# Nanobody mutations against a DUF1902 domain-containing protein

Target, a DUF1902 domain-containing protein from Candidatus Kaiserbacteria: MNTFEKGTVKILLYKDTESGVWYGSALEFNLTVDGDDREVVFLELSRAIKDYIVSAREIGSAALLNQEADPDLLALWYAHSENRALATPSPYTPYLAGTESIAHG

Starting nanobody, numbered sequentially along the chain: QVQLVESGGGLVQPGGRLRLSCAASGFTIRPFSFQWYRQSPGTERELVAAIFRYGRNTDYGDSVKGRFTISRDNAKTTVYLEMNSLKPEDTATYYCSAIVDGKKYWGRGTQVTVSS

The predicted pose of the binder on its target:
């Protein structure tokens, strides 16, 4: 369980296979950014995570850091991390499934 | 200069409705999140609602869930609070705030009074 000072959030960088639009998501925050450039989307996600944590801290709600993730994105995250196929095809192509630390500084 | 200006407050009868606005200006980058807080004399400020730049994430205080709706017009950097089914307990000064690059900014507040 994440606190304002400690924890991790799953991150997923992925592309809509049909449109070619890039997405970056922080799963337990239900936070998603999009754009046309993979590297820009990744940088925007990193900045958004920082500001999201600050916002949750200022609001005083740790629940914002411990949300139930979108199950389709979570399944994609695990499938990519474990190099295995999904039971049903996804409209998204994953590129990165990792974690970010919630730490001061 | 960074500025948040609230408007739309006033006197309304119980069961009435109001729409508050918060106009944001002077930011070099767009605010990540906005909040509405409220405070009555002798009490601490309490969260009413929050909205994040990426649209889908909103949060509400328990006492206003289902009655109030926060929304955002990204083109104008304006935040709204739709207040329905107003009760005397909603009487307070309502403050807009914003998070930008890890810093919090406050507006001056607008008064909402719910009374017969």
């Amino acid at each position: 369980m994440n606190t304002f000072e400690k924890g991790t959030v799953k991150i997923l960088l992925y592309k809509d296979t049909e449109s070619g639009v890039w997405y970056g998501s922080a799963l337990e925050f239900n936070l998603t950014v999009d754009g046309d450039d993979r590297e820009v989307v990744f940088l925007e996600l990193s900045r958004a995570i920082k500001d999201y944590i600050v916002s949750a801290r200022e609001i005083g709600s740790a629940a914002l850091l411990n949300q139930e993730a979108d199950p389709d994105l979570l399944a994609l995250w695990y499938a990519h991390s474990e190099n295995r196929a999904l039971a049903t095809p996804s409209p998204y192509t994953p590129y990165l499934a990792g974690t970010e630390s919630i730490a001061h500084g | 200069q960074v500025q948040l200006v609230e408007s739309g407050g006033g006197l309304v009868q119980p069961g009435g409705r109001l729409r508050l606005s918060c106009a944001a200006s002077g930011f070099t980058i767009r605010p990540f999140s906005f909040q509405w807080y409220r405070q009555s004399p002798g009490t601490e400020r309490e969260l009413v609602a929050a909205i994040f730049r990426y649209g889908r994430n909103t949060d509400y205080g328990d006492s206003v869930k289902g009655r109030f709706t926060i929304s955002r017009d990204n083109a104008k950097t304006t935040v709204y609070l739709e207040m329905n089914s107003l009760k005397p307990e909603d009487t307070a000064t309502y403050y807009c705030s914003a998070i930008v690059d890890g810093k919090k900014y406050w507006g001056r507040g607008t008064q909402v009074t719910v009374s017969s």

Nothing here was assayed; every structure and effect on binding is a model's prediction.

## R53A/G102A

Provided R53A/G102A is present, the binder's predicted hold tightens. The starting design has no reliable pose, but this variant does. In CDR3, Ala102 hydrogen-bonds through its backbone to target Asp51, while Ala53 in CDR2 makes no lasting contact. Removing a bulky charge or stiffening CDR3 could each help. This becomes the current lead.

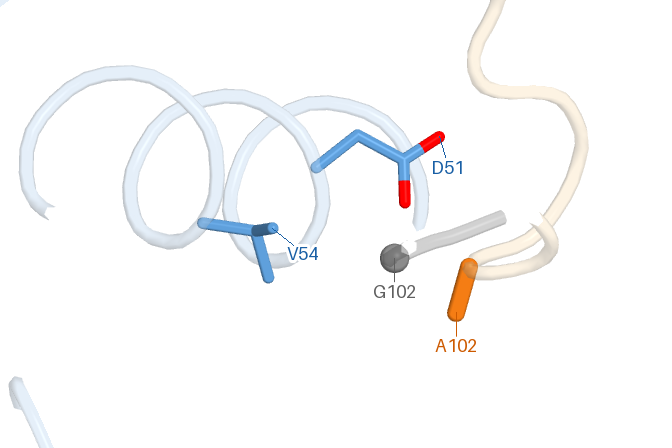
G102A near target Asp51 and Val54, with the old side chain gray, the new one orange and target residues blue. In every panel, a dashed line is a polar contact in that particular model; a bond that most other predictions lack is treated as absent in the text.

## I29R/Y54D/N57D

I29R/Y54D/N57D renders the binder far less potent in the prediction, with no dependable pose. Binder Ile29 only grazes target Arg47, but CDR2 has more to lose. Its Tyr54 lies against target Leu31, Thr32, Val33 and Ala48 and hydrogen-bonds to Glu44, while its Asn57 bonds to the backbone of target Phe29. Aspartates probably suit neither site.

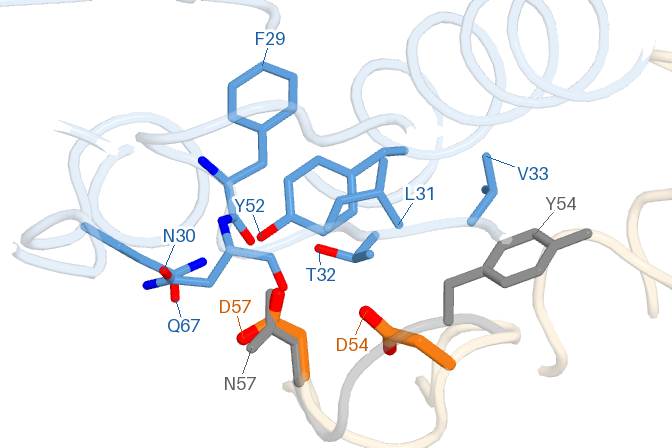
Y54D/N57D laid onto the lead's pose, near target Phe29, Leu31 and Val33.

## Y54K

Against the target, Y54K makes for a worse predicted binder, without a settled pose. Lysine could in principle pair with target Glu44, but it likely cannot replace a broad ring on the largely nonpolar patch beside it.

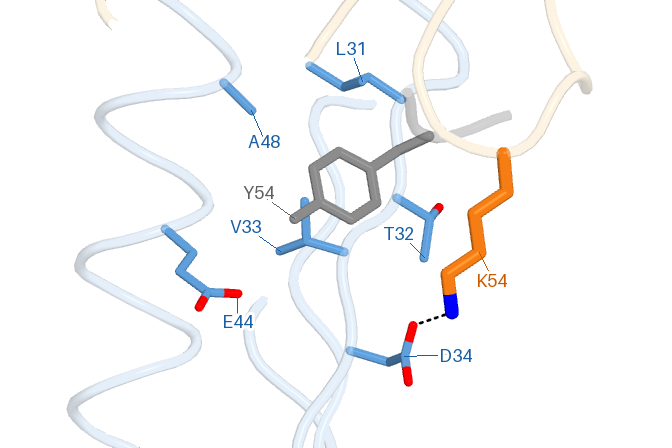
Y54K beside target Leu31, Val33, Glu44 and Ala48.

## F32Y/S33G

Where F32Y/S33G is made, predicted affinity drops sharply and the pose becomes uncertain. In the lead's CDR1, Phe32 nestles among target Leu31, Ala48, Asp51 and Tyr52, and Ser33 hydrogen-bonds to target Ser55. The added hydroxyl may fit poorly, and glycine gives up the bonding side chain.

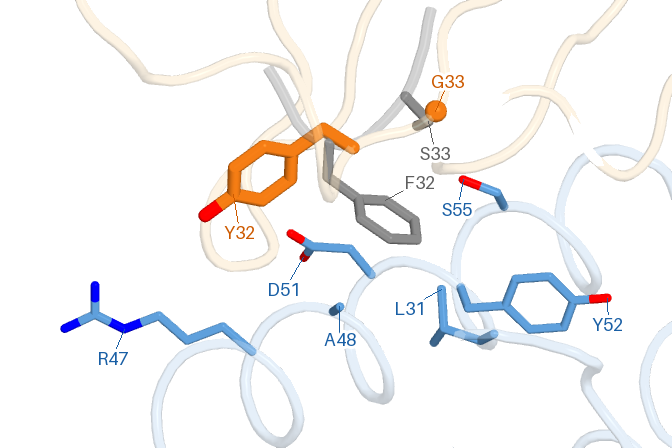
F32Y/S33G near target Leu31, Ala48, Tyr52 and Ser55.

## I99V/D101Y/K104R

With I99V/D101Y/K104R, the modelled hold loosens greatly, and no clear pose emerges. The lead's CDR3 rests Ile99 on target Asp51 and Val54, and forms salt bridges from Asp101 to target Arg47 and from Lys104 to target Glu58. Losing the aspartate's charge is one plausible cause.

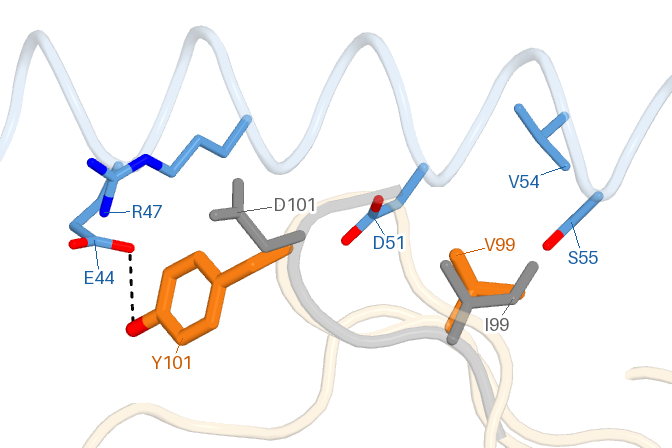
I99V and D101Y facing target Arg47, Asp51 and Val54.

## S33I

S33I is classed as affinity-enhancing in the prediction. Binder position 33 trades its hydrogen bond with target Ser55 for packing against target Asp51 and Tyr52, suggesting that covering this helix is worth more than one polar contact. Nearby contacts shift too, with binder Phe32 reaching target Val33 and Glu44. This is now the current lead.

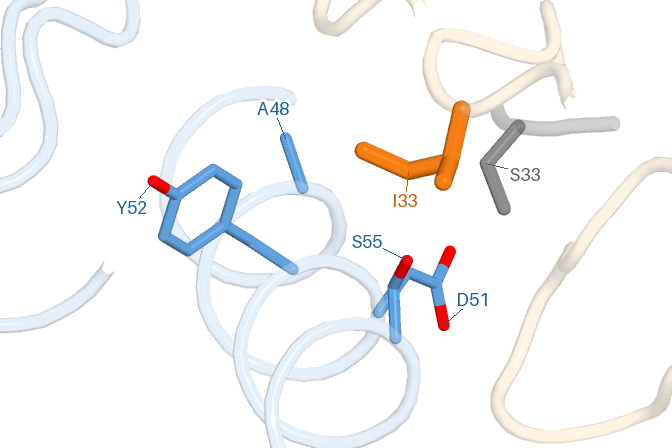
S33I against target Asp51, Tyr52 and Ser55.

## I99Y/V100R

Provided I99Y/V100R is present, the predicted hold loosens a great deal, leaving no trustworthy pose. Binder Ile99 sits on target Asp51, Val54 and Ser55, and binder Val100 just brushes Asp51. Two larger side chains may be hard to accommodate in this lead.

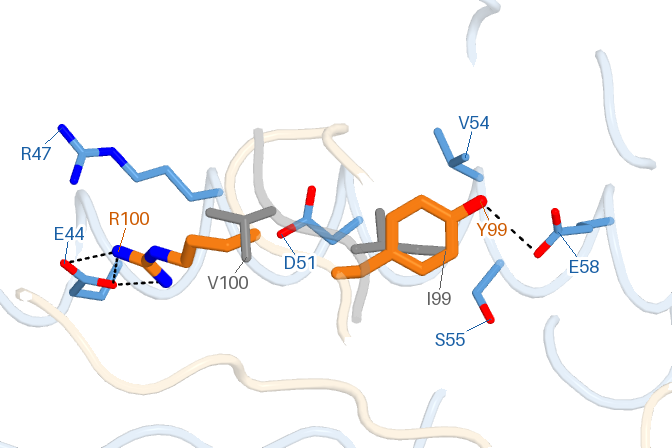
I99Y/V100R near target Arg47, Asp51 and Val54.

## G55S/I99Y/V100R

G55S/I99Y/V100R renders the binder much less potent in the model, again without a clear pose. Gly55 in CDR2 has no persistent target contact, and serine there does not rescue the CDR3 pair.

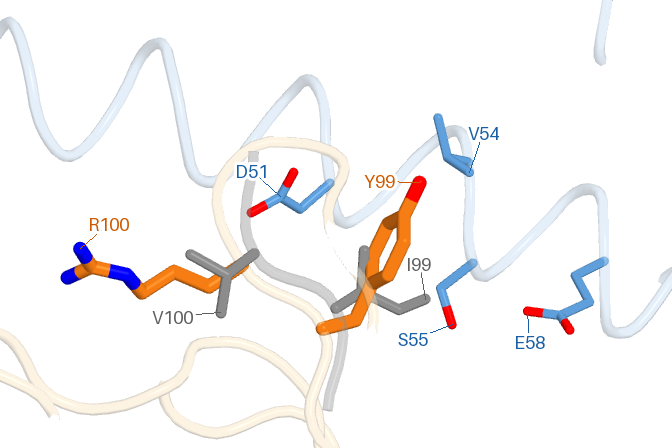
I99Y/V100R in the G55S variant, near target Asp51, Val54 and Ser55.

## V100R

Against the target, V100R makes for a far worse predicted binder that cannot be placed reliably. Binder Val100 contributes little contact, so the trouble likely comes from arginine's bulk or its charge near target Arg47.

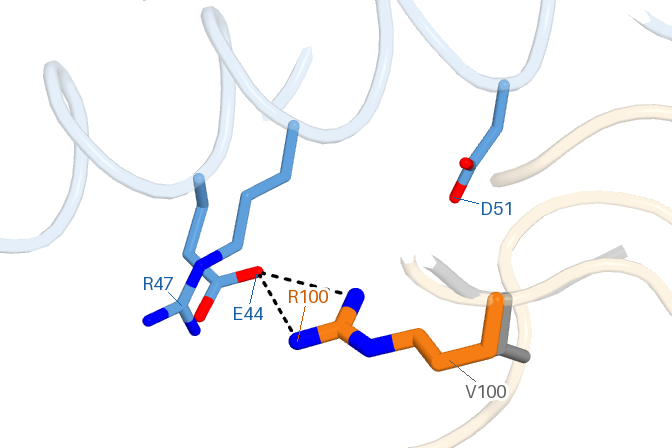
V100R near target Glu44, Arg47 and Asp51.

## R56P

Where R56P is made, computed affinity falls steeply and the pose is lost. Binder Arg56 has no regular target contact, so contacts do not explain this. Proline may distort the CDR2 turn between Tyr54 and Asn57.

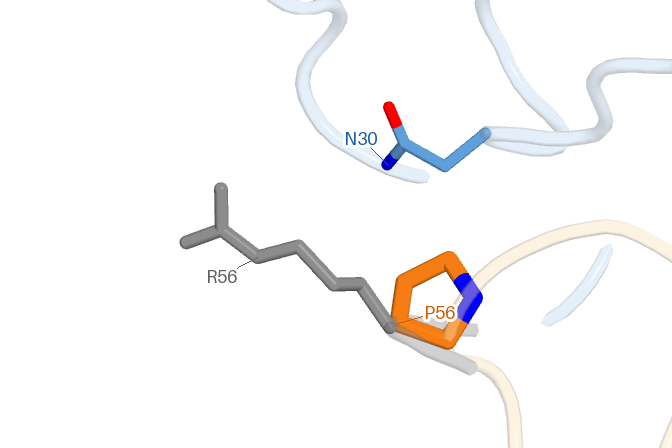
R56P near target Asn30.

## P31L/I99Y/V100R

With P31L/I99Y/V100R, the predicted hold tightens greatly, giving a new current lead. Binder Tyr99 covers target Asp51 and Val54. Binder Arg100 forms a salt bridge with target Glu44 and lies along target Arg47 despite their like charges. Elsewhere, binder Arg30 switches its salt bridge from target Glu44 to Asp34, and binder Gln35 gains a hydrogen bond to target Glu58.

The same CDR3 pair fares badly without P31L, so that mutation makes the difference in this background. Yet binder Leu31 only skims target Arg47, and Pro31 had no stable contact. Removing proline perhaps lets CDR1 rearrange, freeing Glu44 for Arg100.

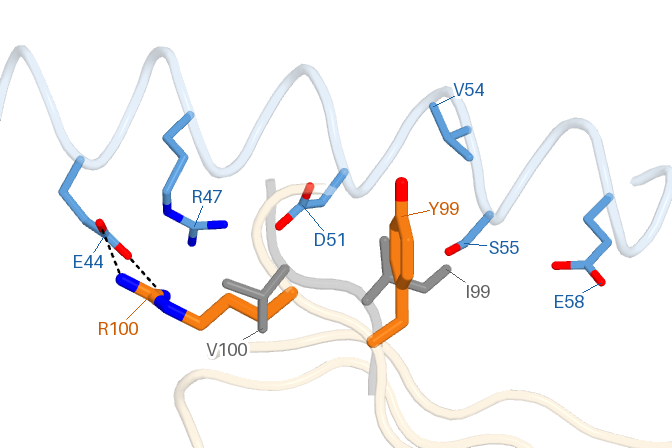
I99Y/V100R in the P31L variant, near target Glu44, Arg47, Asp51 and Val54.

## I33S/Y99I

The double reversion I33S/Y99I is predicted to be strongly affinity-reducing. Binder Ser33 regains its hydrogen bond to target Ser55 but lacks isoleucine's packing on Asp51. Binder Ile99 merely grazes target Ser55 and Glu58, where tyrosine covered Asp51 and Val54. Together they apparently leave too little bulk against the helix.

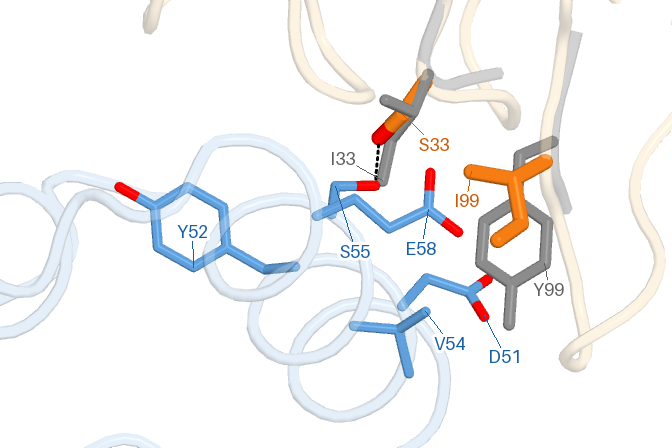
I33S/Y99I beside target Asp51, Val54, Ser55 and Glu58.

## Q35E/A53S

Provided Q35E/A53S is present, the modelled hold loosens considerably. Binder Gln35 hydrogen-bonds to target Glu58, whereas Glu35 bonds to target Ser55 and puts a negative charge near Glu58. Binder position 53 makes only glancing contact either way, so repulsion is the likelier explanation.

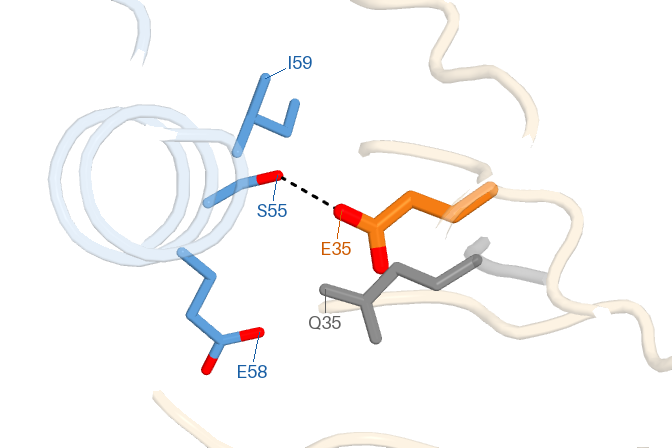
Q35E near target Ser55, Glu58 and Ile59.

## L31V/F52E/Y54L

L31V/F52E/Y54L renders the binder far less potent in the prediction, with no convincing pose. Binder Leu31 has little contact, but the variant removes two CDR2 rings. Phe52 fits against target Tyr52, Ser55, Ala56 and Leu64, a poor home for glutamate. Leucine at binder position 54 cannot supply tyrosine's hydrogen bond to target Glu44.

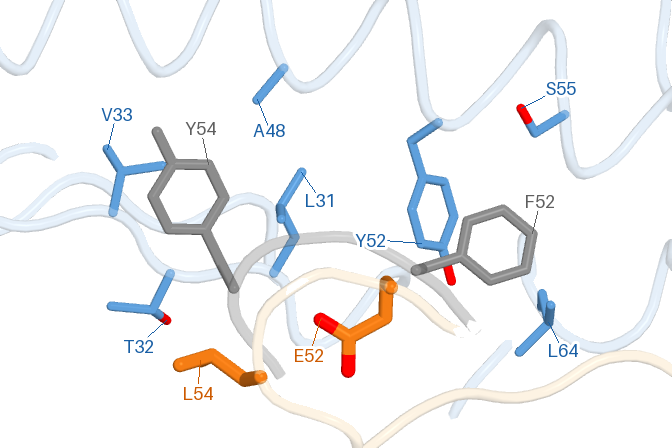
F52E/Y54L laid onto the lead's pose, near target Leu31, Val33, Tyr52 and Leu64.

## R30L/R100A

Against the target, R30L/R100A makes for a much worse predicted binder. The salt bridges from these arginines to target Asp34 and Glu44 both disappear. Binder Leu30 instead makes a backbone hydrogen bond to target Arg47, and binder Ala100 hardly reaches target Asp51, which seems poor compensation.

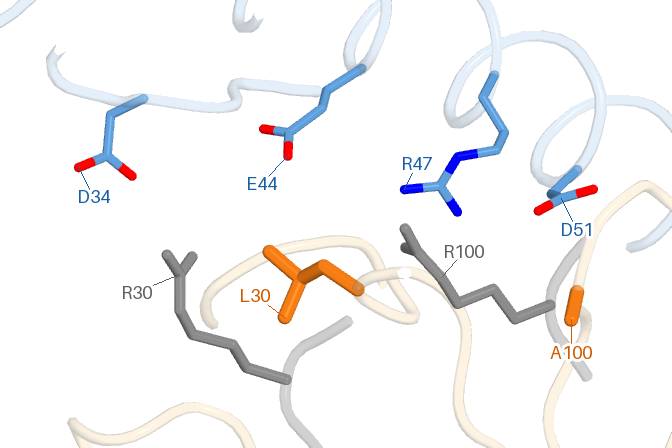
R30L/R100A near target Asp34, Glu44 and Arg47.

## Y54T

Where Y54T is made, predicted affinity declines sharply. Binder Thr54 only brushes target Thr32, Val33 and Asp34, losing tyrosine's packing and its hydrogen bond to Glu44. Binder Gln35 and Leu47 also let go of target Glu58, suggesting that the ring helps position the whole nanobody.

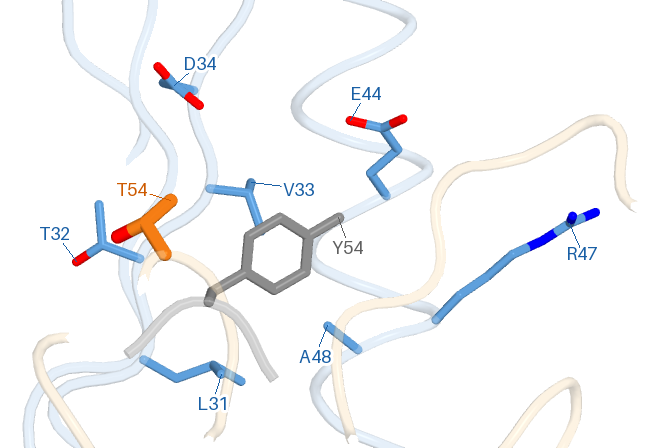
Y54T beside target Thr32, Val33, Asp34 and Glu44.

## N57R/R100N/A102K

With N57R/R100N/A102K, the computed hold loosens markedly and no firm pose remains. Binder Asn57 hydrogen-bonds to target Gln67 and the Phe29 backbone while touching Tyr52 and Leu64, a niche that arginine may overfill. Binder Asn100 cannot form the salt bridge to target Glu44, and binder Lys102 adds bulk where alanine just meets target Asp51. Any of these could contribute.

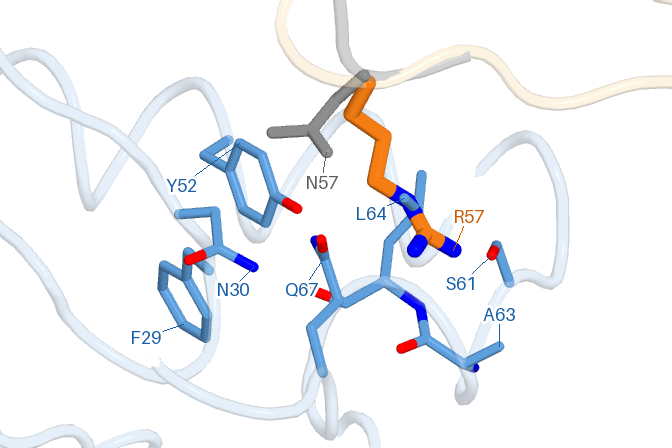
N57R laid onto the lead's pose, near target Phe29, Tyr52, Leu64 and Gln67.

## L31V/D59P

L31V/D59P is classed as strongly affinity-reducing by the model. Binder Val31 loses leucine's light touch on target Arg47. In CDR2, Asp59 contacts target Ile59 and hydrogen-bonds to Ser61, whereas Pro59 rests on target Leu64. The lost bond or an altered backbone could be responsible.

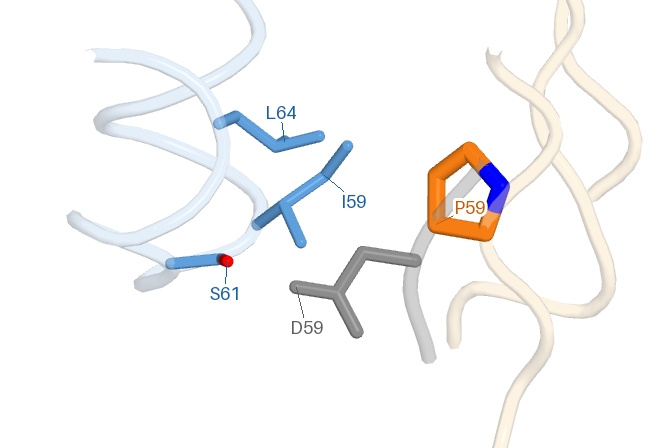
D59P near target Ile59, Ser61 and Leu64.

## What this target wants from a binder

The best design is the P31L/I99Y/V100R variant, which also carries R53A, G102A and S33I. It is predicted to bind far better than the start, with a confidently modelled interface.

Final sequence: QVQLVESGGGLVQPGGRLRLSCAASGFTIRLFIFQWYRQSPGTERELVAAIFAYGRNTDYGDSVKGRFTISRDNAKTTVYLEMNSLKPEDTATYYCSAYRDAKKYWGRGTQVTVSS

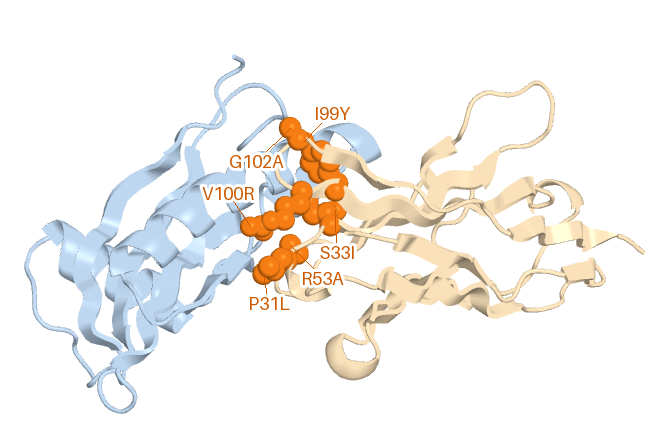
The final complex, with the target pale blue, the binder pale orange and mutated side chains as orange spheres.

The predictions favor large, mostly nonpolar side chains against the target's helix and neighboring strand. On the binder, that means Ile33 and Tyr99 around target Asp51, Phe52 by target Tyr52 and Leu64, and Tyr54 over target Leu31, Val33 and Ala48, with its hydroxyl available to Glu44.

They also favor polar partners around that core. Binder Arg30, Arg100 and Lys104 pair with target Asp34, Glu44 and Glu58, respectively. Glu58 also accepts hydrogen bonds from binder Gln35 and framework Tyr37, with framework Leu47 packed alongside. Binder Asn57, Asp59 and the Asp101 backbone bond to target Gln67, Ser61 and Asp51, respectively.

The predictions disfavor replacing binder Tyr54 or putting proline at binder position 56 and, less certainly, at 59. An acid facing target Glu58 also looks unwise. Binder Arg100 depends on context: among these variants, it is favored only alongside Leu31 and Tyr99.